Researcher: The target is a bacterial rhodanese domain-containing protein, with this sequence: MSVSEQYAYYQHKLAWEMDAWDLFTARQAGENIVVVDGRNARAFQQEHIPGAINLPHRQLSAGTTRHLATDALYVCYCDGIGCNGSTHTALKLLALGFCVKELTGGLVWWKQEGYATNGDAGQSGQEMQCGCR

The starting minibinder is: SSPALEALRALSRRAAEAVDRGEMTPDEYLREMRAFLEAHAGTDPDVSRKMTAFKLLQERPFSPEEKVFRFQRSVSRRQ

The predicted pose of the binder on its target:
Amino acid sequence: MSVSEQYAYYQHKLAWEMDAWDLFTARQAGENIVVVDGRNARAFQQEHIPGAINLPHRQLSAGTTRHLATDALYVCYCDGIGCNGSTHTALKLLALGFCVKELTGGLVWWKQEGYATNGDAGQSGQEMQCGCR
Amino acid sequence: SSPALEALRALSRRAAEAVDRGEMTPDEYLREMRAFLEAHAGTDPDVSRKMTAFKLLQERPFSPEEKVFRFQRSVSRRQ
Repeated sequence: MSVSEQYAYYQHKLAWEMDAWDLFTARQAGENIVVVDGRNARAFQQEHIPGAINLPHRQLSAGTTRHLATDALYVCYCDGIGCNGSTHTALKLLALGFCVKELTGGLVWWKQEGYATNGDAGQSGQEMQCGCR
Repeated sequence: SSPALEALRALSRRAAEAVDRGEMTPDEYLREMRAFLEAHAGTDPDVSRKMTAFKLLQERPFSPEEKVFRFQRSVSRRQ
């Protein structure tokens, strides 16, 4: 493996990932982003990023995605560090023609930044912004 | 994307590179970004969204260097 191949890999990693602050602020600013939870439906029901859609990566196909807007940036996440589900989700969505990025740190880091979550075990993000679900 | 947003992207890239080379301070970068945003956000929705991101950036206690990095990432993001 050449040094130039490794250099390109790390450049692309910086370009194709975003962290929780990037995602939170981009959505607050009104950017056209769809957050994709690639975990199974049970995990999604328990807790997920507000407004996320659940597309379990093993179920991704042209059929399950035909209703999705084609002009949005799809930001994929899974549980956290060491979870490869978001990479699988991103690869499948990319193969289907969608614009994608991964959310670094997944749901775990989203929560460590103090942002709200929805679902049966969802948590409030902060007292000043009521209405977290 | 709009011509104003593309102009912002080009300006931000050049200015961030100048900061990296020590030819511009982080605060000078931020002042140039604010000036562009103030001049265009009222008439361009794409730039208005970046003005919103810029304002949200001020709500965190980031260093000026961190603000440059984060705003450039926001501006370079395509939809």

Modeller: Every structure and binding outcome here is computed rather than measured.

Researcher: What does E32A do in the binder's second helix?

Modeller: Predicted affinity stays about level. The binder has no reliable placement on the target with either glutamate or alanine, so there are no contacts to compare. The starting design remains the current lead.

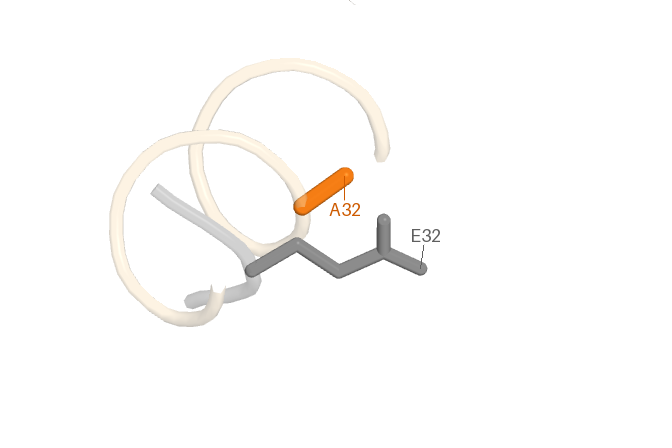
E32A, with the old side chain gray and the new one orange; target residues, blue in the close-ups, are too distant to appear here. In every panel, a dashed line is a polar contact in that particular model; the text counts only contacts that most of the models share.

Researcher: And R49T+R73N+S74H, across the third and fourth helices?

Modeller: Predicted affinity falls, and the variant is set aside. The binding position is still uncertain, so contacts offer no explanation, and no single edit can be blamed.

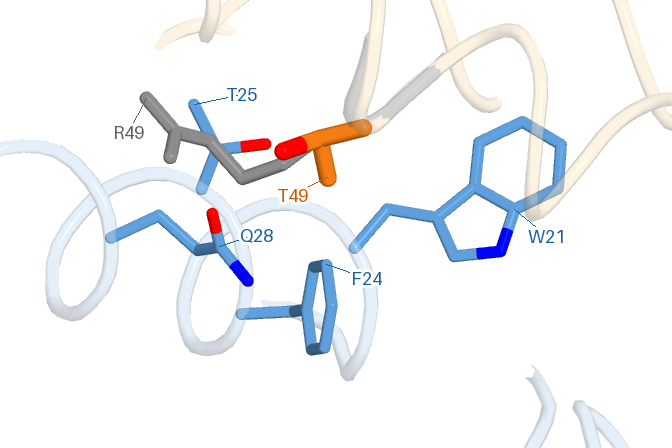
R49T, with the old binder laid onto the new pose, near target Trp21, Phe24, Thr25 and Gln28.

Researcher: What about R78P, in the binder's tail?

Modeller: It raises predicted affinity and becomes the current lead. The binder now has a credible pose, in which Pro78 just grazes target Cys99. So light a contact hardly explains the gain; proline may help by restricting the tail's backbone.

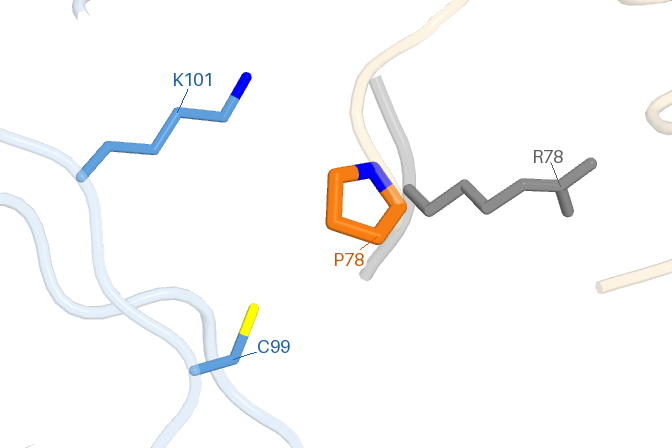
R78P beside target Cys99 and Lys101.

Researcher: How does R73Y fare in the fourth helix?

Modeller: Predicted affinity falls sharply. Binder Arg73 forms a salt bridge with target Asp22 and a hydrogen bond to the backbone of target Glu17. With tyrosine the pose becomes unreliable, plausibly because a neutral ring cannot replace that charge pairing. Arginine stays.

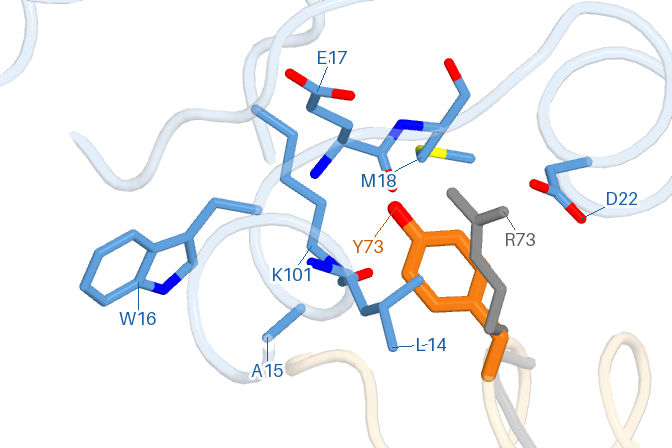
R73Y, laid onto the earlier design's pose, near target Glu17, Met18 and Asp22.

Researcher: And T43R, in the loop before the third helix?

Modeller: There is no real change in predicted affinity. Neither side chain keeps a consistent hold on the target. Elsewhere, binder Arg77 comes to rest against target Lys101, without evident benefit, and the edit is dropped.

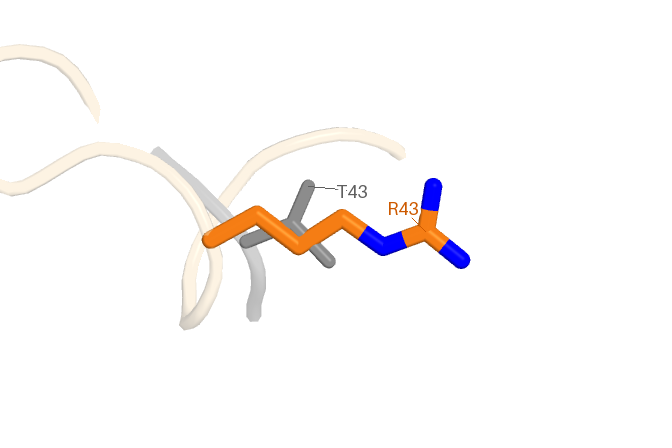
T43R, with no target residue close enough to draw.

Researcher: What happens with R70L, in the fourth helix?

Modeller: A large fall in predicted affinity rules it out. Binder Arg70 pairs with target Asp19 and Asp22 while lying against target Trp21. Leucine could suit an aromatic neighbor but offers the aspartates no charge, which may be why the binder loses its defined position.

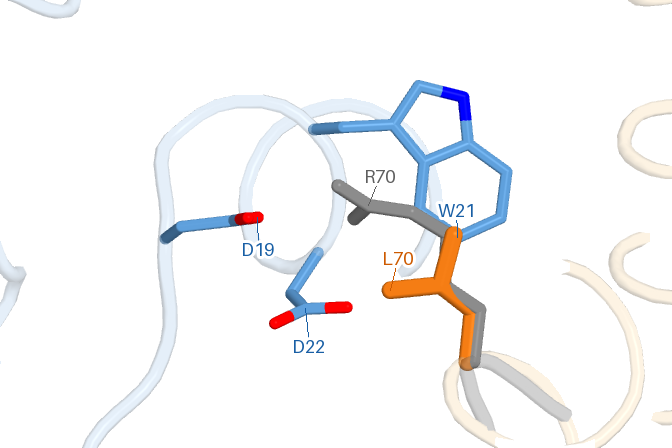
R70L, laid onto the earlier design's pose, by target Asp19, Trp21 and Asp22.

Researcher: And R73L?

Modeller: Predicted affinity again falls steeply, so Arg73 stays. Leucine's side chain can neither pair with target Asp22 nor hydrogen-bond to the target's Glu17 backbone, and no dependable pose remains. Together with tyrosine, this suggests the site needs arginine's charged tip more than bulk.

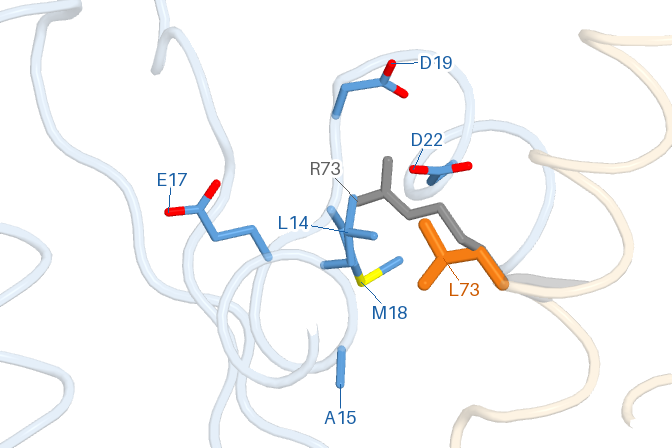
R73L, laid onto the earlier design's pose, near target Glu17, Asp19 and Asp22.

Researcher: What does R77L do in the tail?

Modeller: Predicted affinity rises, making this the current lead. Binder Arg77 lies against target Met18 and bridges to target Glu31; leucine only brushes those two, along with target Ala26, Leu73 and Lys101. Meanwhile, binder Arg49 gains packing and a salt bridge with Glu31. Leucine may suit this partly nonpolar patch while another residue takes over the charge pairing.

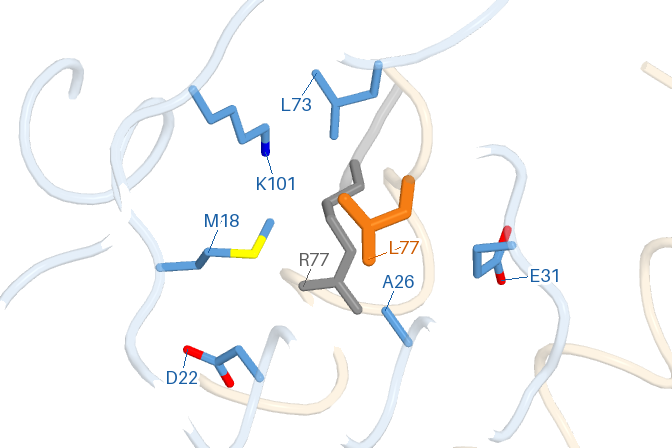
R77L among target Met18, Ala26, Glu31, Leu73 and Lys101.

Researcher: How about L56T, in the third helix?

Modeller: It lowers predicted affinity and is not kept. Binder Leu56 rests against target Thr25. Threonine keeps that contact and adds target Trp21, while binder Pro78 picks up target Leu73. The added contacts don't explain a fall, though a smaller, more polar side chain may cover this surface less well.

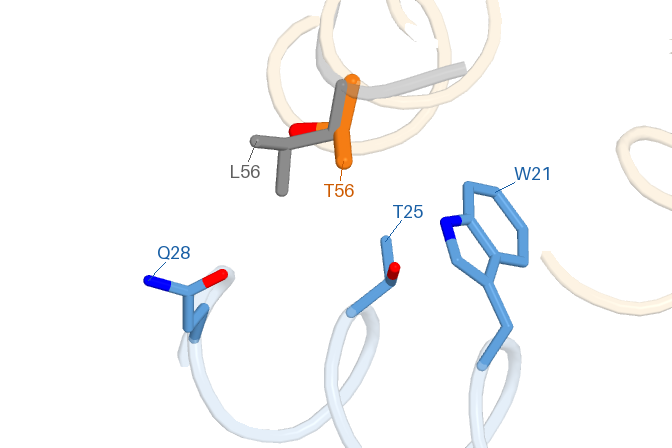
L56T near target Trp21, Thr25 and Gln28.

Researcher: And R70Q?

Modeller: Predicted affinity falls a long way, and the pose turns uncertain, so arginine is retained. Glutamine can hydrogen-bond but cannot reproduce the salt bridges to target Asp19 and Asp22. With leucine faring similarly, positive charge looks important here, perhaps along with arginine's reach over target Trp21.

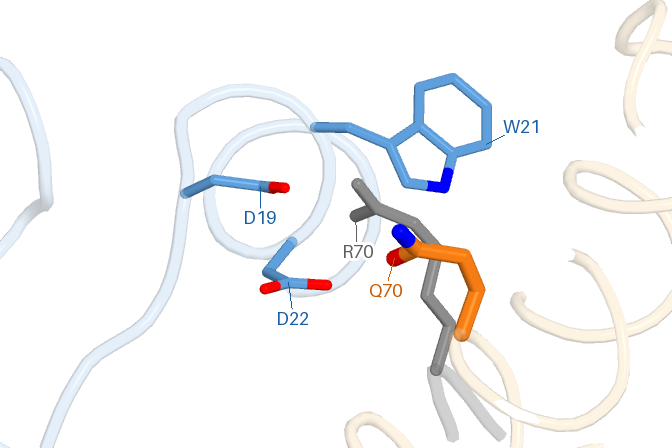
R70Q beside target Asp19, Trp21 and Asp22.

Researcher: What comes of A53T, in the third helix?

Modeller: A rise in predicted affinity makes it the current lead. Alanine lightly touches target Thr25 and Ala29, and threonine extends that to target Trp21. Binder Pro78 also settles against target Leu73 and Cys99. The extra bulk may improve the fit, though the contacts at position 53 remain faint.

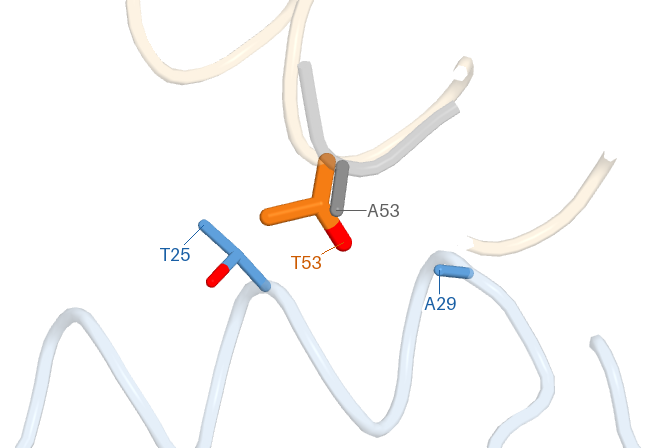
A53T next to target Thr25 and Ala29.

Researcher: And R49K, in the same helix?

Modeller: Predicted affinity holds about steady, so the current lead stands. Both side chains lie along target Ala29, Gly30 and Glu31. Lysine trades the Glu31 salt bridge for a hydrogen bond to the Gly30 backbone, apparently an even exchange.

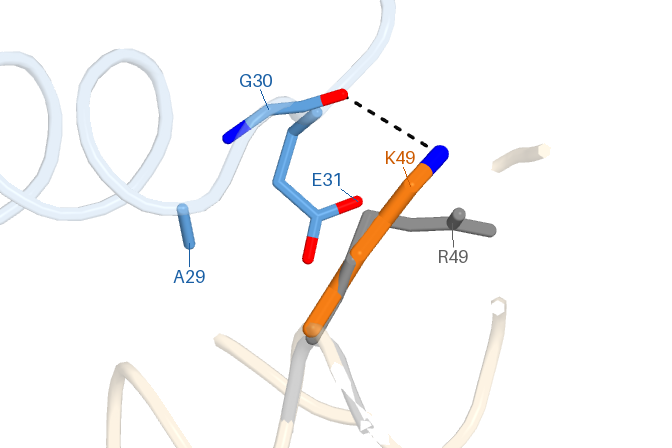
R49K against target Ala29, Gly30 and Glu31.

Researcher: Does the same swap matter as R60K, in the loop after that helix?

Modeller: Here predicted affinity falls, and the edit is discarded. Binder Arg60 touches target Trp21 and forms a salt bridge with target Glu113; lysine keeps only the tryptophan contact. Arginine's longer reach and broader tip probably let it serve both partners.

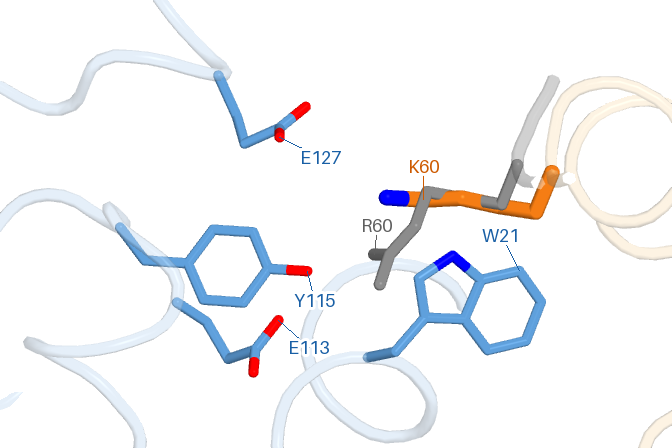
R60K near target Trp21 and Glu113.

Researcher: What about A16K+R49K+F69L?

Modeller: Predicted affinity rises, and all three edits enter the current lead. Position 16, in the binder's first helix, has no lasting target contact either way. Lys49 repeats its switch from target Glu31's charge to the Gly30 backbone, and Leu69, in the fourth helix, meets target Leu14 as phenylalanine does. Elsewhere, binder Arg73 shifts its packing from target Met18 to Glu17, and binder Leu77 settles against target Lys101. R49K alone makes little difference, so the gain presumably involves the other edits, but neither can be singled out.

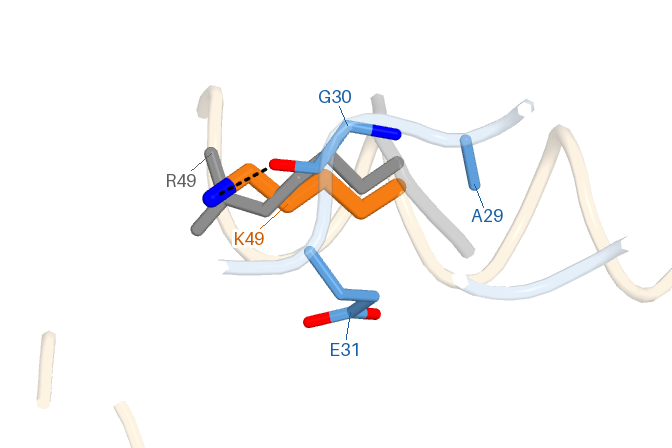
R49K, one of the combined edits, by target Ala29, Gly30 and Glu31.

Researcher: And reversing one of them, with K49R?

Modeller: That leaves predicted affinity essentially unchanged. Arginine regains the salt bridge to target Glu31 and gives up the bond to target Gly30, with the same packing partners. Either long, positive side chain seems acceptable, and Lys49 stays.

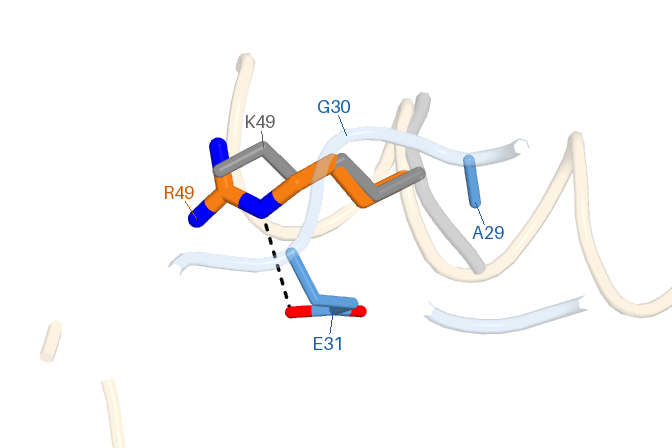
K49R alongside target Ala29, Gly30 and Glu31.

Researcher: How does R73Y fare in this background?

Modeller: The fall in predicted affinity is large, and arginine is kept. Tyrosine does find a pose, contacting target Ala15, Met18, Asp22 and Lys101 and hydrogen-bonding to Lys101 and the Glu17 backbone. However, the Asp22 salt bridge and the bond to target Leu14's backbone disappear, and binder Leu69 loses Leu14 too. The new contacts apparently cannot replace the charge pair, which every substitution here removes.

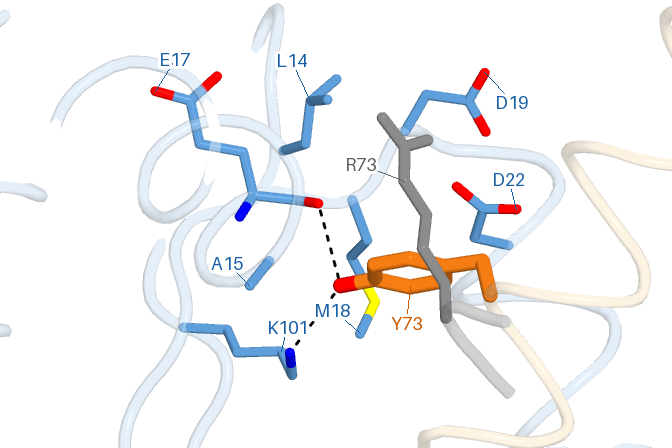
R73Y among target Leu14, Ala15, Glu17, Met18, Asp22 and Lys101.

Researcher: Which design is best overall?

Modeller: The one carrying A16K+R49K+A53T+F69L+R77L+R78P. Its predicted affinity is far above the starting design's, and its interface is modelled with confidence. Its sequence is: SSPALEALRALSRRAKEAVDRGEMTPDEYLREMRAFLEAHAGTDPDVSKKMTTFKLLQERPFSPEEKVLRFQRSVSLPQ

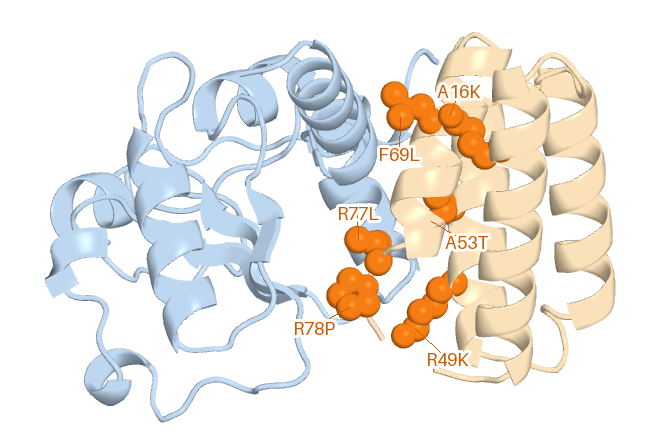
The final complex, with the target pale blue, the binder pale orange and the changed side chains as orange spheres.

Researcher: What does this target want from a binder?

Modeller: The predictions favor arginines at the acidic patch around target Trp21: binder Arg70 for Asp19 and Asp22, Arg73 for Asp22 and the nearby backbone, and Arg60 for Glu113. Around them, they favor nonpolar cover, with binder Leu56 on target Thr25 and Leu69 on target Leu14, plus a small threonine at 53. Binder Leu57 and Phe62 also meet Trp21, though neither is varied.

Near target Gly30 and Glu31, binder position 49 accepts lysine or arginine, and binder Lys50 supplies a salt bridge. In the tail, Leu77 and Pro78 are preferred to arginines, lying against target Glu31, Lys101, Leu73 and Cys99.

Above all, the predictions argue against neutral replacements at binder positions 70 and 73, even ones that bring new contacts. They also disfavor lysine at 60 and threonine at 56.